The target is glutathione synthase from Chryseobacterium, possibly just one domain of it. The binding site lies mostly along strands near the start of the chain and mixes hydrophobic side chains, glutamates and accessible backbone.

Target sequence: MLNKNFTKAEFVLNNENQYQLEYSIEEIGQGSNLTIERKKENGEFETIQAIITRLNDRIFIKWSEPFDGRLIFEN

Starting nanobody (VHH): EVQLVESGGGLVQPGGSLTLSCAASGFTVSDYPMAWYRQAPGKKRELVAYILISGRLIYMKSVKGRFTISRDNAKNSVYLQMNSLRAEDTAVYYCAAQFLELRRLYWGQGTLVTVSS

Backbone model:
């Protein structure tokens, strides 16, 4: 299992005015076992159920607000 | 007042290159995701490229490898370097700033790029 940290600085607004992260399959694999963890104020990580969508070779992760966290995935 | 002013558009031959500039005022470009969009005649406006607050770059598939977005914090400006231009790149190009906490985008007036022999 691999992980990739991210911060609020990785978020953008999409065409539907939703907050999202965007990654390629090249970066994080096919995304079939992708786990999204949010970093809490105390520094611990918690698993969240973000909306994950796929289009071509891109993977989109949507949430109600920007946050610091990490992806856990298989290459 | 938040303002974005695009420049650098013009007529260029297929295979040519062009650099677009976006001068920002009323905010600091490095504090917000910045993007270029384009709108061809009769088409919906579409995203071309982002530069995220982190500095990470994201491109639409059809321009990846040909276009480069960049940011110059000293000039408070964002650029789009366009190489290997094609007829389908003809569009009005818009610079945008994403104010994430407000769920709001600010746009410039656009600059026209025409790729034609």

Residues are numbered sequentially along each chain, not by an antibody scheme. Every structure and binding change here is computed, not measured. Each trial alters the reference, meaning the best design so far, and swapped residues always belong to the binder.

Trial 1. What comes of aspartate in place of both Ser54 and Phe99, with tyrosine in place of Leu105? In CDR2, Ser54 hydrogen-bonds to target Ala9 and Glu10. In CDR3, Phe99 grazes target Leu13 and Leu105 rests against it.

Result: Predicted affinity falls sharply, and no reliable pose emerges. Asp54 may repel target Glu10, though the three swaps cannot be separated.

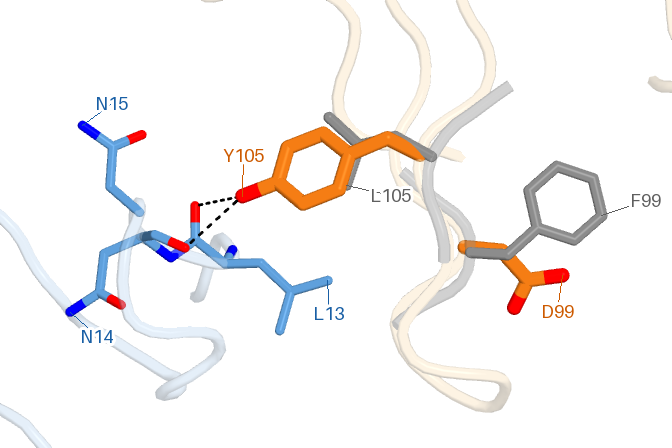
Tyrosine in place of Leu105 and aspartate in place of Phe99 near target Leu13, with old side chains gray, new ones orange and target residues blue. The close-ups each come from a single predicted structure, whose polar contacts are dashed; the text goes by what most predictions agree on, which may be fewer bonds.

Trial 2. What about histidine in place of Ile58, a CDR2 residue lying against target Glu22?

Result: This swap is predicted to impair binding severely, leaving the binder's placement uncertain. A polar ring probably fits this spot less well than a branched hydrocarbon.

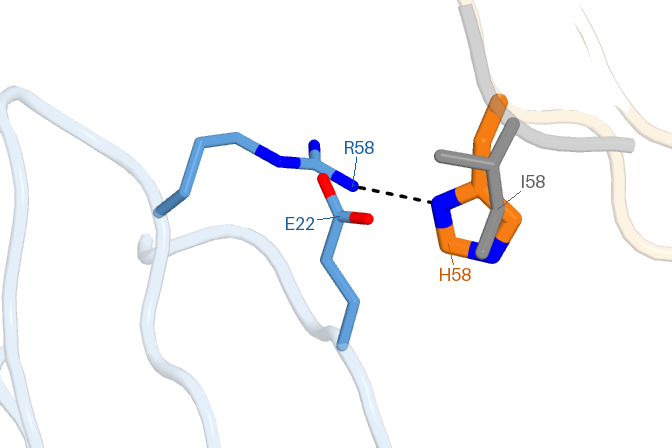
Histidine in place of Ile58, near target Glu22 and Arg58.

Trial 3. How does tryptophan in place of Ile58 fare alongside aspartate in place of Phe99? The old residues touch target Glu22 and, lightly, Leu13, respectively.

Result: The pair underperforms in silico. The binder adopts a different pose, with Trp58 against target Phe60 and Asp99 lacking a steady partner. The bulky indole may drive the shift, but aspartate could contribute.

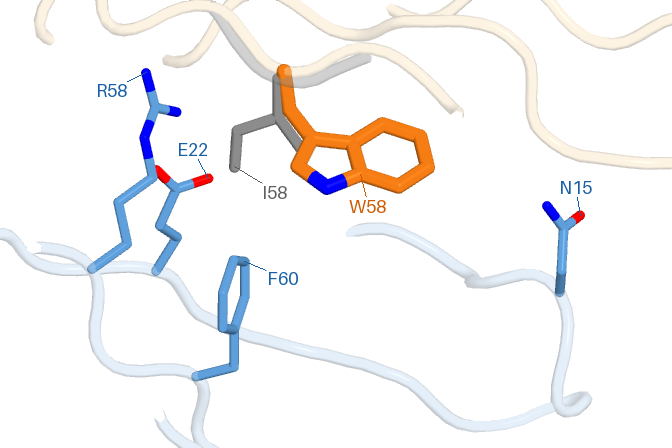
Tryptophan in place of Ile58 near target Glu22 and Phe60, with the old binder overlaid on the variant's pose.

Trial 4. What happens with tyrosine in place of Phe99 and histidine in place of Arg103? Phe99 brushes target Leu13, while Arg103, also in CDR3, leans on target Tyr19 and hydrogen-bonds to the backbone of Asn17 and Ser64.

Result: The combination is computed to be highly unfavorable, with no dependable pose. Losing arginine's long reach may matter in this reference, although neither swap is isolated.

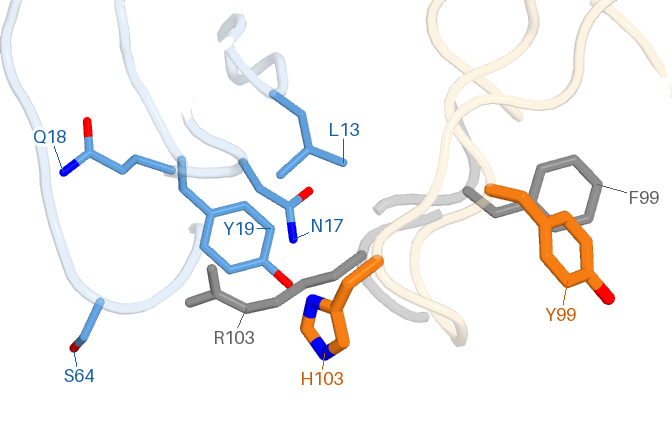
Histidine in place of Arg103 and tyrosine in place of Phe99, overlaid on the reference pose near target Asn17, Tyr19 and Ser64.

Trial 5. What follows from asparagine in place of Ser54, leucine in place of Gln98 and glutamate in place of Arg103? All three originals hydrogen-bond to target backbone, with Gln98 of CDR3 engaging target Leu13.

Result: Predicted affinity drops steeply, and the complex cannot be placed reliably. Leucine's side chain cannot hydrogen-bond and glutamate reverses a charge, so several anchors may fail together.

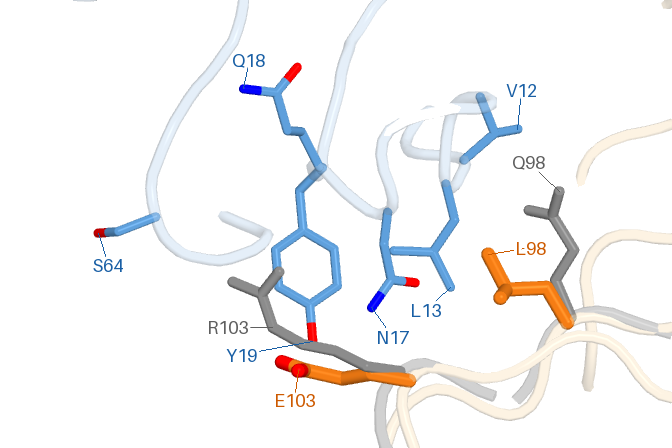
Glutamate in place of Arg103 and leucine in place of Gln98, overlaid on the reference pose near target Leu13 and Tyr19.

Trial 6. What does glycine in place of Ser54 do alone? Serine pairs backbone to backbone with target Ala9 and also bonds to Glu10.

Result: It is predicted to diminish binding greatly, with no clear pose. Glycine removes the hydroxyl and adds flexibility, either of which could loosen this loop's grip.

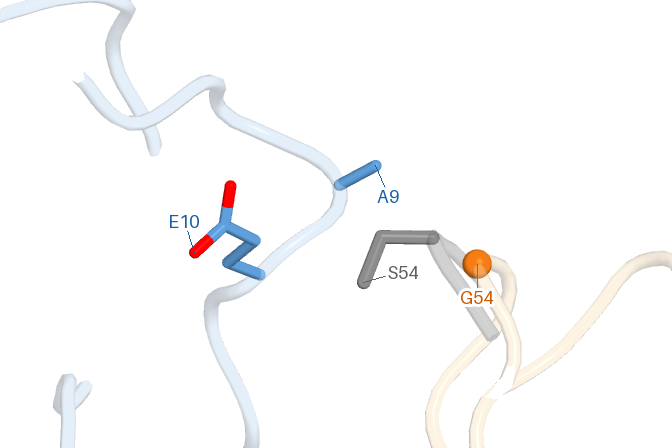
Glycine in place of Ser54, beside target Ala9 and Glu10.

Trial 7. How about methionine in place of Leu52, tyrosine in place of Arg56 and valine in place of Arg103? In CDR2, Leu52 covers target Glu10 and Val12, and Arg56 forms salt bridges with target Glu10 and Glu27. Arg103 reaches target Asn17, Tyr19 and Ser64.

Result: The variant underperforms badly in silico and has no trustworthy pose. Removing the positive charge between the glutamates is one plausible cause.

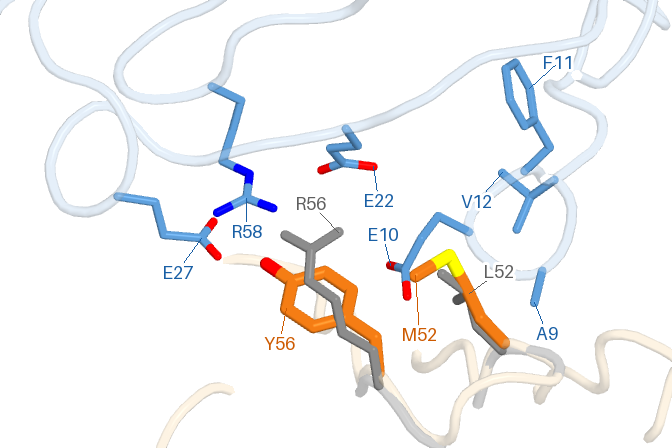
Tyrosine in place of Arg56 and methionine in place of Leu52, overlaid on the reference pose near target Glu10, Val12 and Glu27.

Trial 8. What comes of asparagine in place of Tyr32, a CDR1 residue with no lasting target contact?

Result: The swap is predicted to improve binding and joins the reference. Asn32 has no steady partner on the target either, so contacts do not explain the gain.

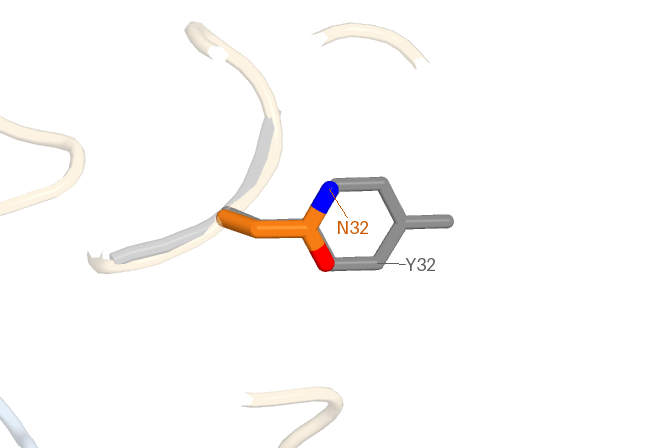
Asparagine in place of Tyr32, with no target residue near enough to draw.

Trial 9. What happens with histidine in place of Tyr50 and glutamine in place of Ser54? Tyr50, in CDR2, sits against target Val12 and bonds to the Leu13 backbone. Ser54 holds target Ala9 and Glu10.

Result: Predicted affinity falls a long way, and no convincing pose remains. Histidine may be too short to reach the backbone, or glutamine too long for serine's niche.

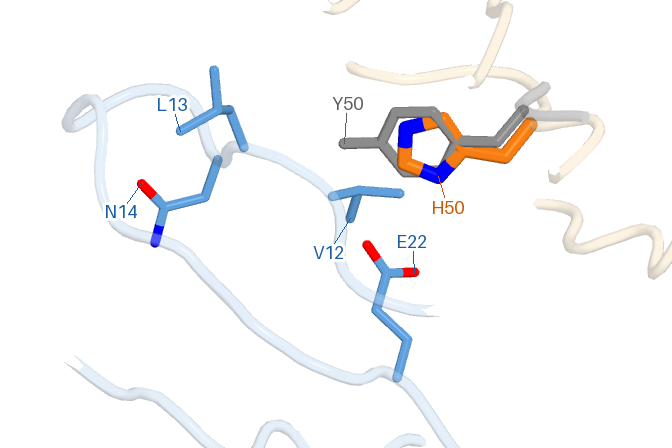
Histidine in place of Tyr50, near target Val12 and Leu13.

Trial 10. What about asparagine in place of Gln98, tyrosine in place of Phe99 and threonine in place of Leu105? All three originals touch target Leu13, Phe99 only faintly. Gln98 also bonds to its backbone and now meets target Val12.

Result: The trio outperforms the reference in silico and is carried forward. Asn98 keeps the bond and packing with target Leu13, Tyr99 skims that residue, and Thr105 grazes target Leu13 and Asn17. Binder positions 98 and 100 both lose contact with target Val12. The shorter amide evidently suffices, but the contacts reveal neither why the design gains nor which swap is responsible.

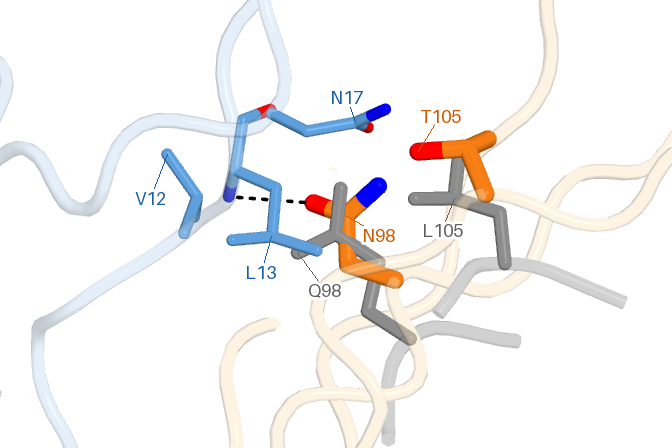
Asparagine in place of Gln98 and threonine in place of Leu105, near target Val12, Leu13 and Asn17.

Trial 11. How does histidine in place of Arg103 fare alone? In the current reference, the arginine simply rests on target Tyr19.

Result: The swap is computed to be unfavorable. His103 touches target Leu13, Asn17 and Tyr19 and hydrogen-bonds with Asn17, but binder Leu100 loses its backbone bond to target Tyr19. That loss may outweigh the added contacts.

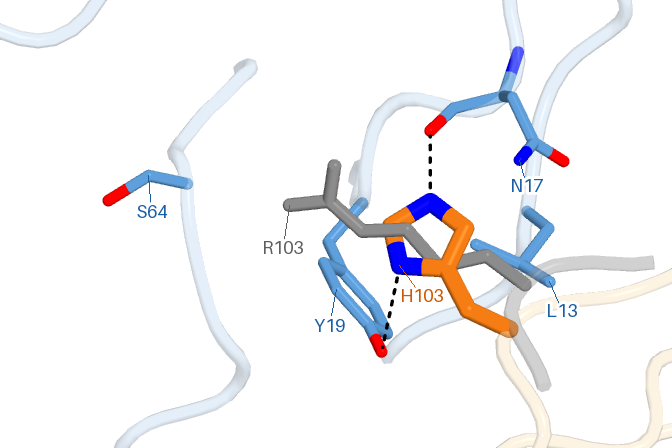
Histidine in place of Arg103, among target Leu13, Asn17 and Tyr19.

Trial 12. What follows from tyrosine in place of Ser54 and isoleucine in place of Leu100? Ser54 engages target Ala9 and Glu10. Leu100, in CDR3, lies over target Leu13 and Tyr19, bonding to the latter through its own backbone.

Result: The pair is predicted to impair binding heavily, and the pose is unresolved. Tyrosine may crowd the CDR2 contact, while isoleucine's branch near the backbone could disturb CDR3.

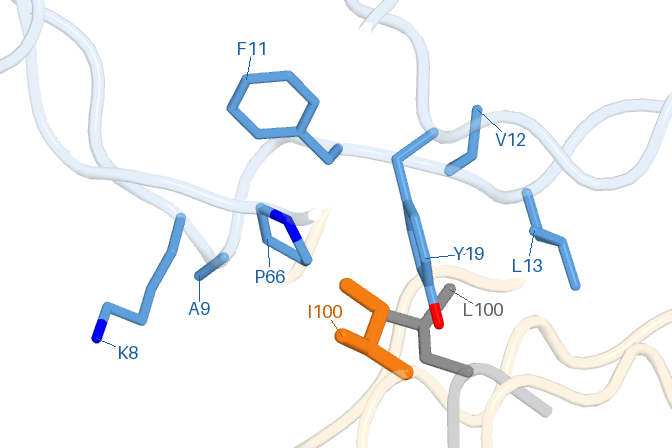
Isoleucine in place of Leu100, near target Leu13 and Tyr19.

Trial 13. What do lysine in place of Ile53 and tyrosine in place of Arg56 bring? Ile53, in CDR2, nestles against target Ala9 and pairs with its backbone. Besides its salt bridges, Arg56 touches target Tyr23 and bonds to the Glu22 backbone.

Result: Predicted affinity plunges, with no credible pose. Lysine preserves the loop's net charge, which hints that the charge's position matters, though losing isoleucine may also hurt.

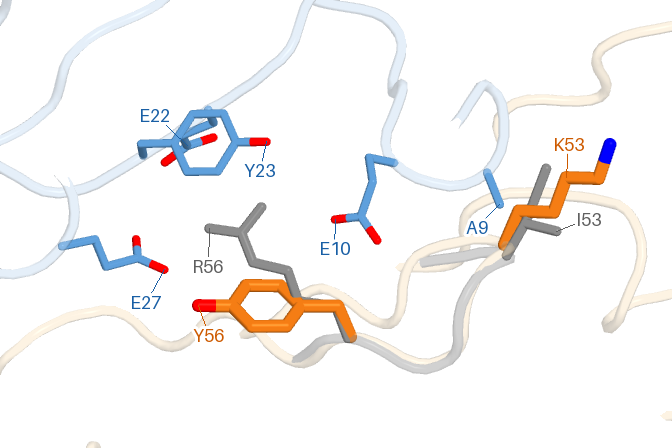
Tyrosine in place of Arg56 and lysine in place of Ile53, overlaid on the reference pose near target Ala9, Glu10 and Glu27.

Trial 14. What about tryptophan in place of Ile53, valine in place of Arg56 and phenylalanine in place of Asn98? Their target partners include Ala9, the glutamate pair and Leu13, respectively.

Result: The set is computed to be strongly unfavorable and yields no reliable placement. These hydrophobic side chains probably cannot replace the salt bridges and hydrogen bonds they remove.

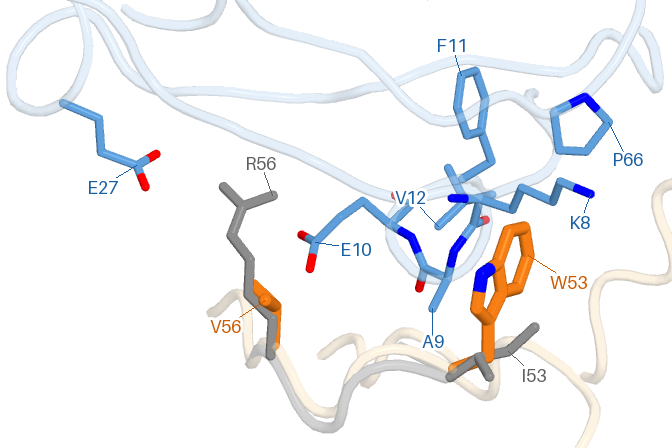
Valine in place of Arg56 and tryptophan in place of Ile53, overlaid on the reference pose near target Ala9, Glu10 and Glu27.

Trial 15. What happens with tyrosine in place of Arg56, arginine in place of Ile58 and serine in place of Arg103? Arg56 bridges the glutamates while lying near the target's like-charged Arg58. Binder Ile58 and Arg103 touch target Glu22 and Tyr19, respectively.

Result: The design underperforms by a wide margin in silico, its pose uncertain. An arginine near target Glu22 apparently cannot offset what is removed, and target Arg58 might repel it.

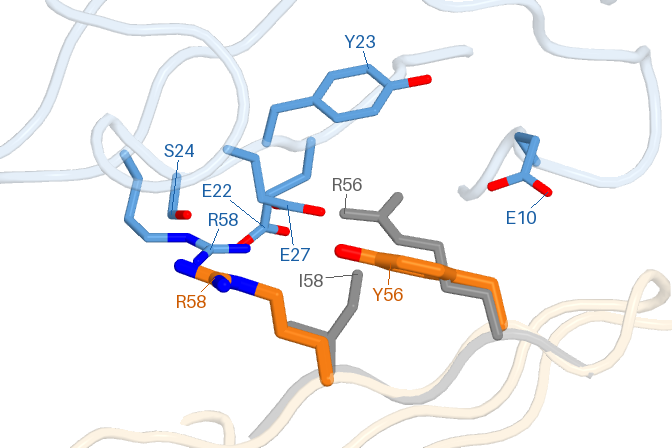
Tyrosine in place of Arg56 and arginine in place of Ile58, overlaid on the reference pose near target Glu22, Glu27 and Arg58.

Trial 16. What comes of phenylalanine in place of Val29 with histidine in place of Arg103? Val29, in CDR1, has no steady target contact, and Arg103 leans on target Tyr19.

Result: Predicted affinity rises, and both swaps are kept. His103 makes the same contacts as in trial 11, but now binder Leu100 retains its bond to target Tyr19. Phe29 is the only difference between those variants. It has no lasting target contact, so it may act indirectly, perhaps by shaping the loops.

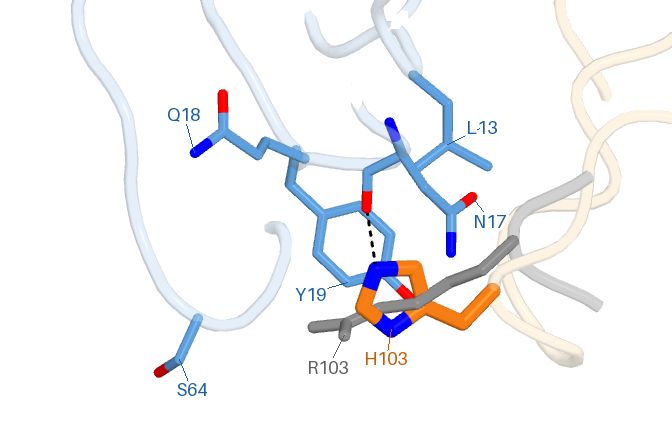
Histidine in place of Arg103, beside target Leu13, Asn17 and Tyr19.

This design is the best overall and is predicted to bind far better than the start, with a confidently modelled interface. It carries Phe29, Asn32, Asn98, Tyr99, His103 and Thr105.

Final sequence: EVQLVESGGGLVQPGGSLTLSCAASGFTFSDNPMAWYRQAPGKKRELVAYILISGRLIYMKSVKGRFTISRDNAKNSVYLQMNSLRAEDTAVYYCAANYLELHRTYWGQGTLVTVSS

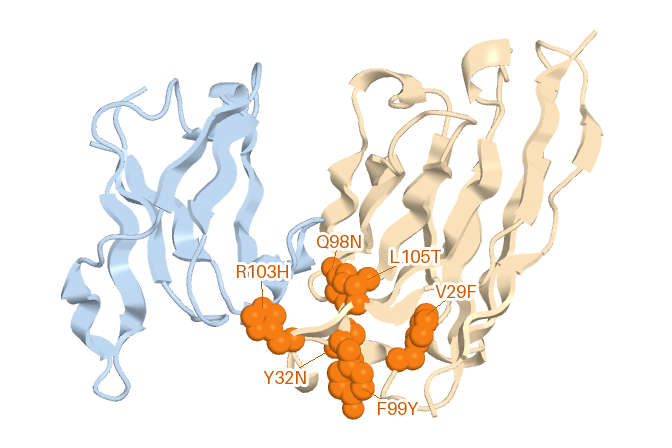
The final complex, with the target pale blue, the binder pale orange and side chains that differ from the start as orange spheres.

Against this target, the predictions favor an intact CDR2. That means Tyr50 reaching the target's Leu13 backbone, a small hydroxyl-bearing Ser54 beside target Ala9 and Glu10, positive Arg56 between target Glu10 and Glu27, and aliphatic side chains at binder positions 52, 53 and 58. Of these, only Ser54 and Ile58 are tested by single swaps.

In CDR3, they favor an amide at 98 for the target's Leu13 backbone, and Leu100 over target Val12, Leu13 and Tyr19 with its backbone bond preserved. His103 is favored only in the design that also has Phe29, so CDR1 deserves attention even where it does not touch the target. The predictions argue against removing the charge at 56, replacing Ser54, putting rings at 58, or trading hydrogen-bonding side chains for hydrophobic bulk.